The target is a DUF1870 family protein from Mobiluncus mulieris. Its site is a mostly helical surface with adjoining loops, and the binder is an antibody Fv.

Target sequence: MTPLEFQAIRQIIGYSVKELADYLGANPSSITRWSSEETPIPTRIETATNTLLQKFIAGVAVAAAGRLPVATTAIEYEPLAEKISAQLGFPVPWFTYRALIGAGMLRLVSAAPIF

Starting design: VH: QVQLQESGPGLVKPSETLSLTCTVSGGSIYNPNVLWGWIRQPPGKGLEWIGSILGSKYANYNPSLKSRVTISVDTSKNQFSLKMNSMTAADTAVYYCARLRVLVELSEVPTIIKYFDYWGQGTLVTVSS VL: QSALTQPPSVSGAPGQRVAISCTGSSANIGAGLPVHWYQQLPRTAPKLLIYGNNLRPSGVPDRFSGSQSGTSASLVITGLQPEDEADYFCQSYDFRLVAEVFGTGTKVTVL

All structures and binding effects here are computed from modelled interfaces, not measured. Antibody residues are marked heavy or light and numbered sequentially along each chain. Each step mutates the incumbent, the best design so far, and is compared with it.

Step 1 is heavy Tyr30Phe/Val109Thr. The tyrosine hydrogen-bonds to the backbone of target Asp22, Tyr23 and Gly25, while the valine grazes target Ala61 and Arg107. After these mutations, the binder is predicted to bind tighter, and both carry forward. Heavy Phe30 gives up the hydrogen bonds and rests against target Leu24 and Gly25, heavy Thr109 stays peripheral, and heavy Lys66 comes near the like-charged target Lys83. Nonpolar packing may suit this edge of the site, but neither mutation is tested alone.

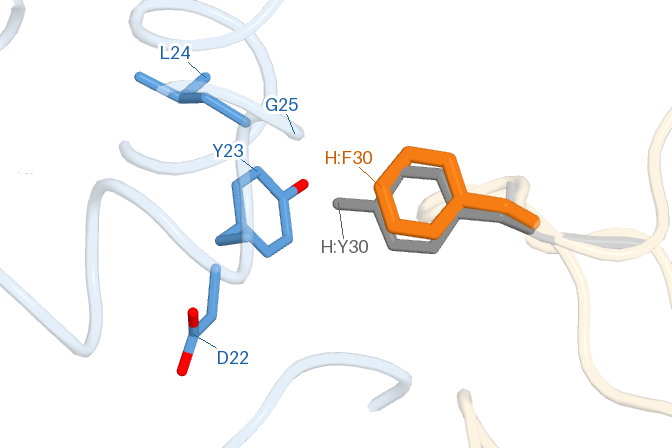
Heavy Tyr30Phe beside target Asp22 to Gly25, with the old side chain gray, the new one orange and target residues blue. Dashes in these pictures mark polar contacts in a single prediction; the text goes by what most predictions agree on, which may be fewer bonds.

Step 2 combines heavy Phe30Tyr with light Phe95Gly. The heavy ring lies on target Leu24 and Gly25, the light ring on target Arg67. The model says the pair greatly weakens the interface, so the incumbent stays. Heavy Tyr30 recovers its hydrogen bonds, but light Gly95 makes no lasting contact. Uncovering the arginine probably adds to any cost of the reversion.

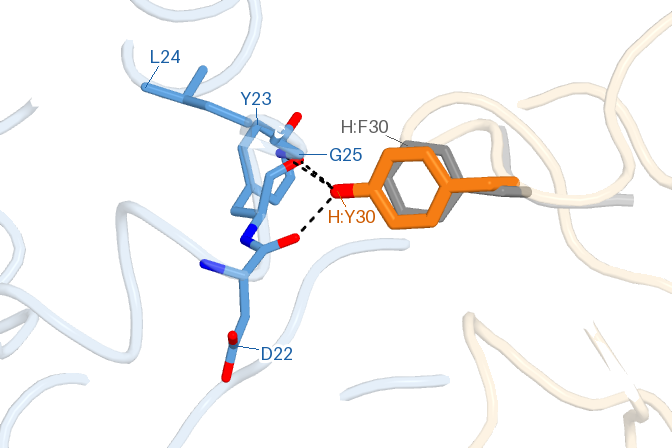
Heavy Phe30Tyr beside target Asp22, Tyr23, Leu24 and Gly25.

Step 3 pairs heavy Ala59Pro with light Phe95Tyr. The alanine brushes target Glu82, Lys83 and Ala86, and the phenylalanine covers target Arg67. The predicted consequence for complex formation is little or no difference, and neither is kept. Heavy Pro59 settles against target Glu82, while light Tyr95 preserves the arginine contact, suggesting that either ring can serve there.

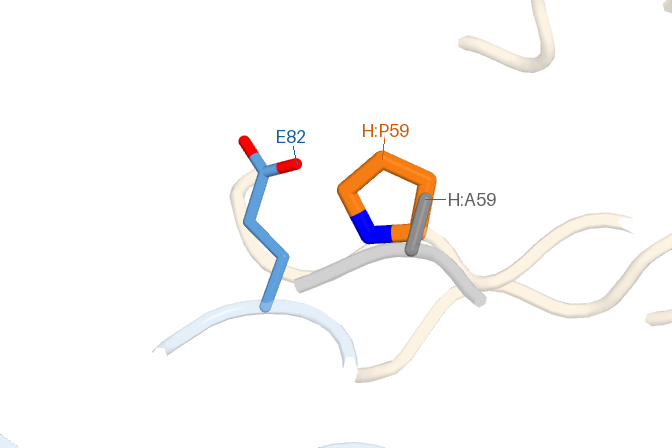
Heavy Ala59Pro next to target Glu82.

Step 4 is heavy Ser52Arg/Ala59Ile. The serine has no persistent target contact, and the alanine skims target Glu82, Lys83 and Ala86. With these mutations, the binder is expected to bind far more loosely, and both are dropped. No reliable pose emerges, so contacts cannot explain the loss, though the larger side chains may crowd the second heavy loop.

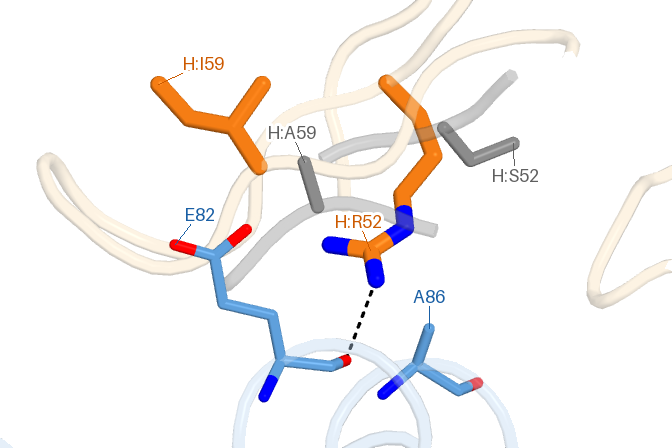
Heavy Ser52Arg/Ala59Ile with target Glu82 and Ala86.

Step 5 is light Phe95Asp/Val98Glu, replacing residues that lean on target Arg67 and Lys83, respectively. The model says this weakens the interface, and the incumbent stands. Each new acid forms a salt bridge with its basic neighbour on the target. These bridges may not repay the cost of stripping water from the charges and giving up the ring's broad contact.

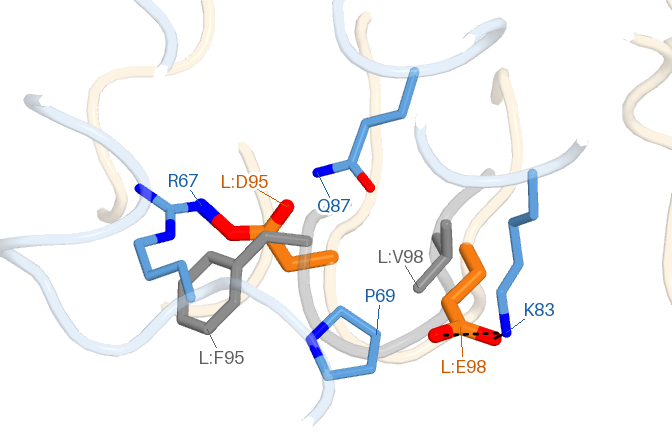
Light Phe95Asp/Val98Glu among target Arg67, Pro69, Lys83 and Gln87.

Step 6 is heavy Leu54Ile/Tyr58Arg. The leucine nestles against target Ser85, Gly89, Phe90 and Pro91, and the tyrosine spans target Glu82, Ser85 and Pro91. The computed result for complex formation is a large loss, and the pair is discarded. The variant cannot be placed with confidence. Altered branching or the exchange of a ring for a flexible charge could spoil a close fit.

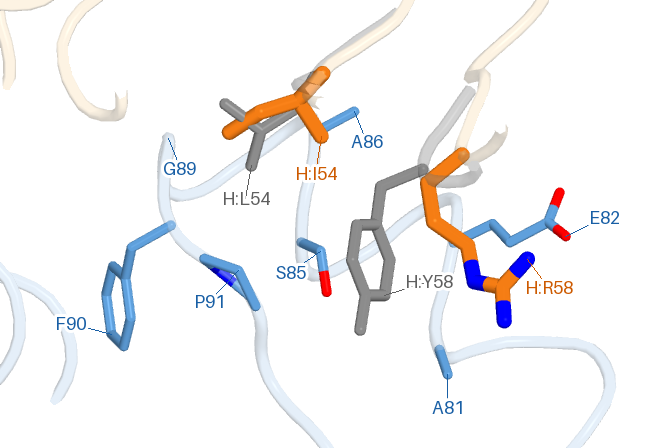
Heavy Leu54Ile/Tyr58Arg, laid onto the incumbent's pose, near target Glu82, Ser85, Gly89, Phe90 and Pro91.

Step 7 is light Tyr93Phe/Phe95Tyr. The existing rings sit against target Gln87 and Arg67, respectively. After the swap, the binder is predicted to bind tighter and becomes the incumbent. Both rings keep their partners, so the contacts leave the gain unexplained. Light Phe95Tyr is also part of the neutral pair in step 3, which hints that removing the hydroxyl at light 93 helps, without proving it.

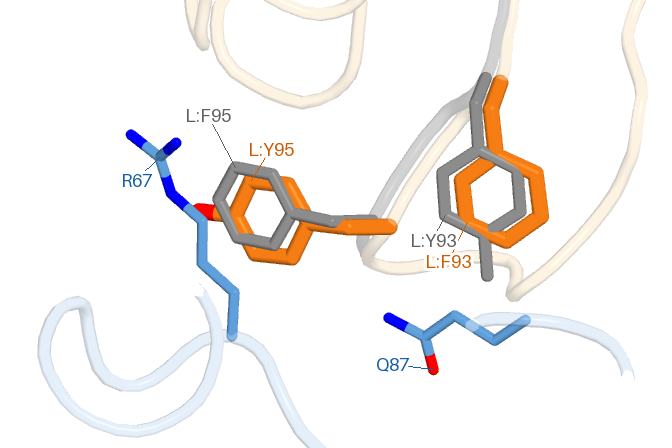
Light Tyr93Phe/Phe95Tyr with target Arg67 and Gln87.

Step 8 is heavy Ala59Pro/Val104Tyr. The alanine just reaches target Glu82 and Lys83, and the valine rests on target Gln54 and Lys55. The model says the pair strengthens the interface, and both join the incumbent. Heavy Pro59 meets target Glu82, while heavy Tyr104 lies along target Lys55 and Ala58 and hydrogen-bonds to the backbone of target Leu88 and Gly89. Heavy Leu106 and Pro110 gain packing, though heavy Phe30 and Leu54 lose some. The tyrosine plausibly helps by linking separate stretches of the site, but the proline may contribute too.

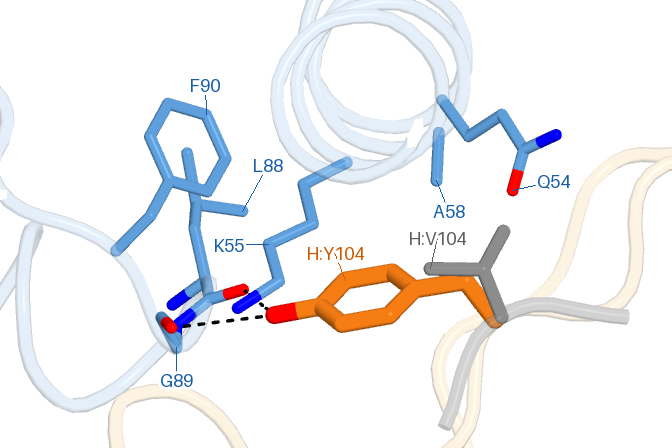
Heavy Val104Tyr among target Gln54, Lys55, Ala58, Leu88 and Gly89.

Step 9 is heavy Tyr104Phe/Leu106Val. The tyrosine reaches from target Lys55 and Ala58 to the backbone of target Leu88 and Gly89, and the leucine touches target Gln54 and Ala58. The predicted effect on complex formation is a large loss, so neither is kept. Heavy Phe104 has the same neighbours but no hydrogen bonds, and heavy Val106 trades target Ala58 for Ile57. The missing hydroxyl is a likely cause, possibly alongside the valine's shorter reach.

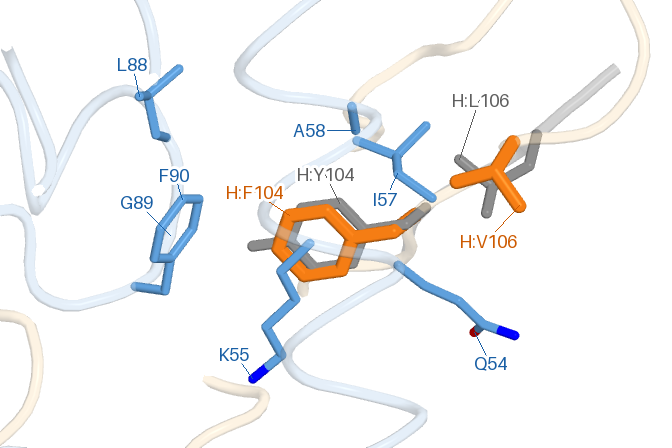
Heavy Tyr104Phe/Leu106Val with target Gln54, Lys55, Ile57, Ala58, Leu88 and Gly89.

Step 10 is heavy Leu35Ile/Pro59Ile. The leucine contacts target Ala86, and the proline target Glu82. After these mutations, the binder is expected to bind much more loosely, and the incumbent remains. Both isoleucines make only glancing contact with the target. Side-chain shape, or the backbone restraint of proline, seems to matter more here than hydrophobicity alone.

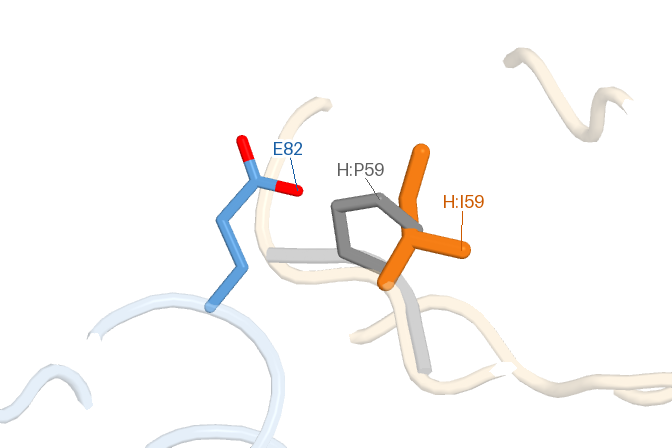
Heavy Pro59Ile next to target Glu82.

Step 11 is heavy Tyr58Trp/Asn60Tyr. The tyrosine covers target Glu82, Ser85 and Pro91, and the asparagine abuts target Lys83. The model says the interface weakens sharply, and the pair is set aside. Heavy Trp58 adds target Ala81, and heavy Tyr60 shifts to target Ala86. Meanwhile, heavy Leu35 loses that alanine, heavy Pro110 loses target Ala58, and heavy Lys114 loses its hydrogen bond to target Gln87. The added bulk appears to unsettle contacts across the site.

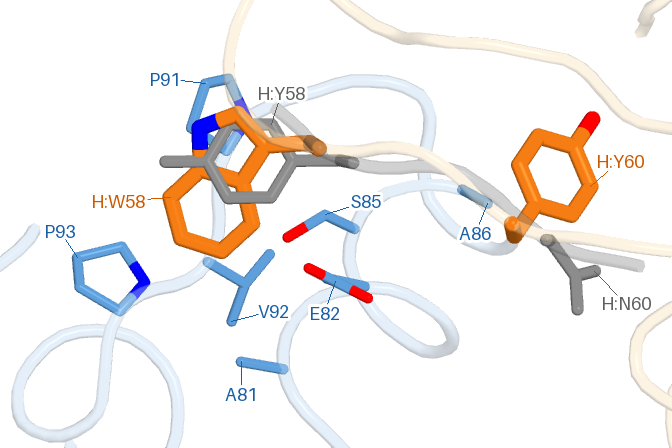
Heavy Tyr58Trp/Asn60Tyr beside target Ala81, Glu82, Ser85, Ala86 and Pro91.

Step 12 is heavy Pro32Asp/Asn33Lys. The proline rests on target Tyr23, and both its backbone and the asparagine hydrogen-bond to target Lys55. Predicted complex formation is about the same, and the incumbent stays. Heavy Asp32 keeps the backbone bond and adds a salt bridge to that lysine but leaves the tyrosine, while heavy Lys33 finds no stable partner. The gains and losses may cancel.

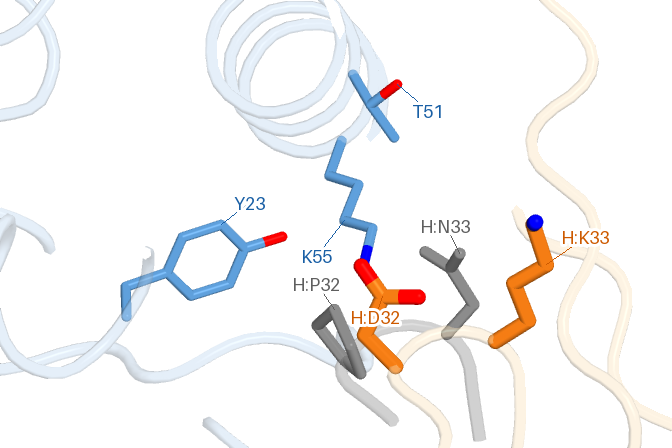
Heavy Pro32Asp/Asn33Lys near target Tyr23, Thr51 and Lys55.

Step 13 is heavy Leu106Tyr/Ile112Phe. Both existing residues press on target Ala58, with the leucine also meeting target Gln54 and the isoleucine target Leu88. After the change, the binder is predicted to bind far more loosely, and both are rejected. There is no dependable pose to inspect, but the space around that alanine may be too tight for additional rings.

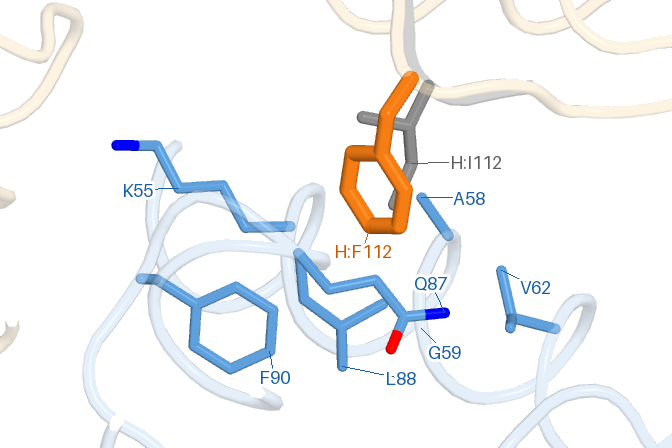
Heavy Ile112Phe among target Ala58, Gly59, Val62, Gln87 and Leu88.

Step 14 is heavy Tyr58Leu/Ile112Leu. The tyrosine lies across target Glu82, Ser85 and Pro91, and the isoleucine against target Ala58 and Leu88. The model says this greatly weakens the interface, so the incumbent holds. The variant's placement is uncertain and its contacts unknown. Losing the flat ring, the isoleucine's particular shape, or both could be responsible.

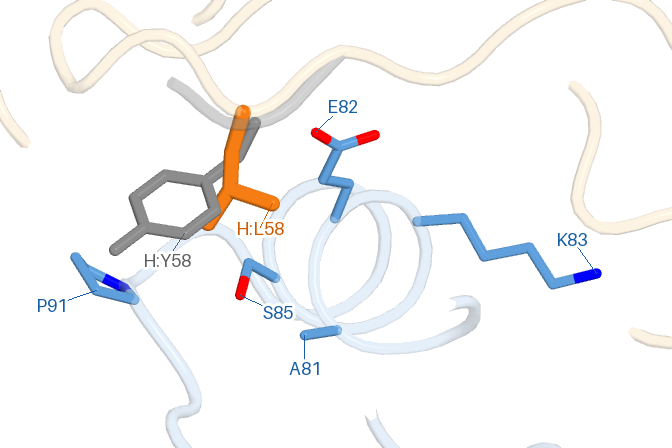
Heavy Tyr58Leu, laid onto the incumbent's pose, near target Glu82, Ser85 and Pro91.

Step 15 pairs heavy Asn33Asp with light Asn54Asp. The heavy asparagine hydrogen-bonds to target Lys55, while the light one has no consistent target contact. The computed consequence for complex formation is essentially no difference, and neither is adopted. Heavy Asp33 forms a salt bridge with the lysine, and light Asp54 remains unengaged. The charged pairing seems worth about as much as the neutral bond.

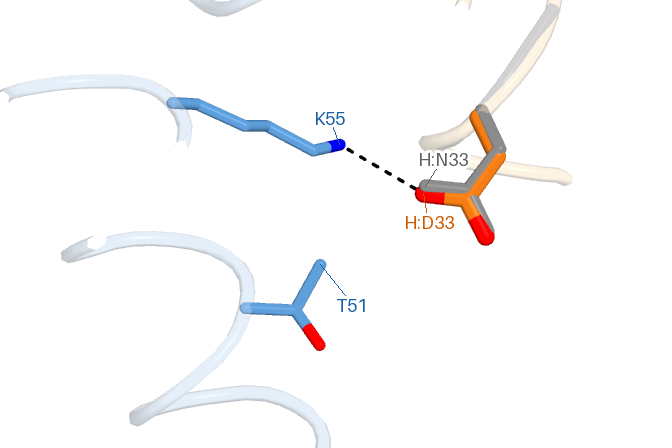
Heavy Asn33Asp with target Thr51 and Lys55.

The best design overall is the incumbent from step 8, carrying heavy Tyr30Phe/Ala59Pro/Val104Tyr/Val109Thr and light Tyr93Phe/Phe95Tyr. It is predicted to bind far better than the start, and its interface is modelled with confidence.

Final design: VH: QVQLQESGPGLVKPSETLSLTCTVSGGSIFNPNVLWGWIRQPPGKGLEWIGSILGSKYPNYNPSLKSRVTISVDTSKNQFSLKMNSMTAADTAVYYCARLRVLYELSETPTIIKYFDYWGQGTLVTVSS VL: QSALTQPPSVSGAPGQRVAISCTGSSANIGAGLPVHWYQQLPRTAPKLLIYGNNLRPSGVPDRFSGSQSGTSASLVITGLQPEDEADYFCQSFDYRLVAEVFGTGTKVTVL

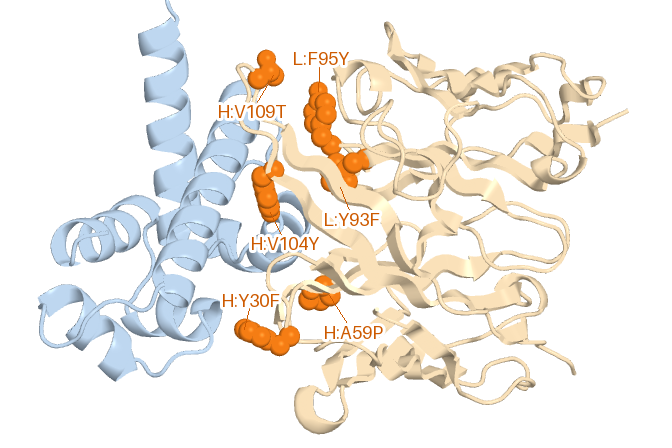
The whole final complex, with the target pale blue, the binder pale orange and side chains that differ from the start as orange spheres.

Against this target, the predictions favor closely fitted packing supported by hydrogen bonds to the target's backbone. In the third heavy loop, that means tyrosine at heavy 104, reaching target Leu88 and Gly89, and heavy Lys114 bonding to target Ala86 and Gln87. The aliphatic heavy Leu106, Pro110 and Ile112 surround target Ala58. Along target Glu82 to Pro91, the favored set is leucine at heavy 35 and 54, tyrosine at heavy 58, and compact residues at heavy 59 and 60, here proline and asparagine. On the light chain, the predictions favor rings, with light Phe93 on target Gln87 and light Tyr95 on target Arg67.

Heavy 32 and 33 appear more tolerant, with a polar link to target Lys55 surviving in both variants tried. Although heavy Lys57 pairs with target Asp22 in the final model, no step that introduces an acid opposite a basic target residue improves predicted binding. Because the mutations come in pairs, individual blame remains tentative. The predictions nonetheless favor avoiding loss of the ring at light 95 or the hydroxyl at heavy 104, replacement of heavy Tyr58, extra bulk in the second heavy loop or at heavy 106 and 112, and even leucine–isoleucine swaps at closely packed positions.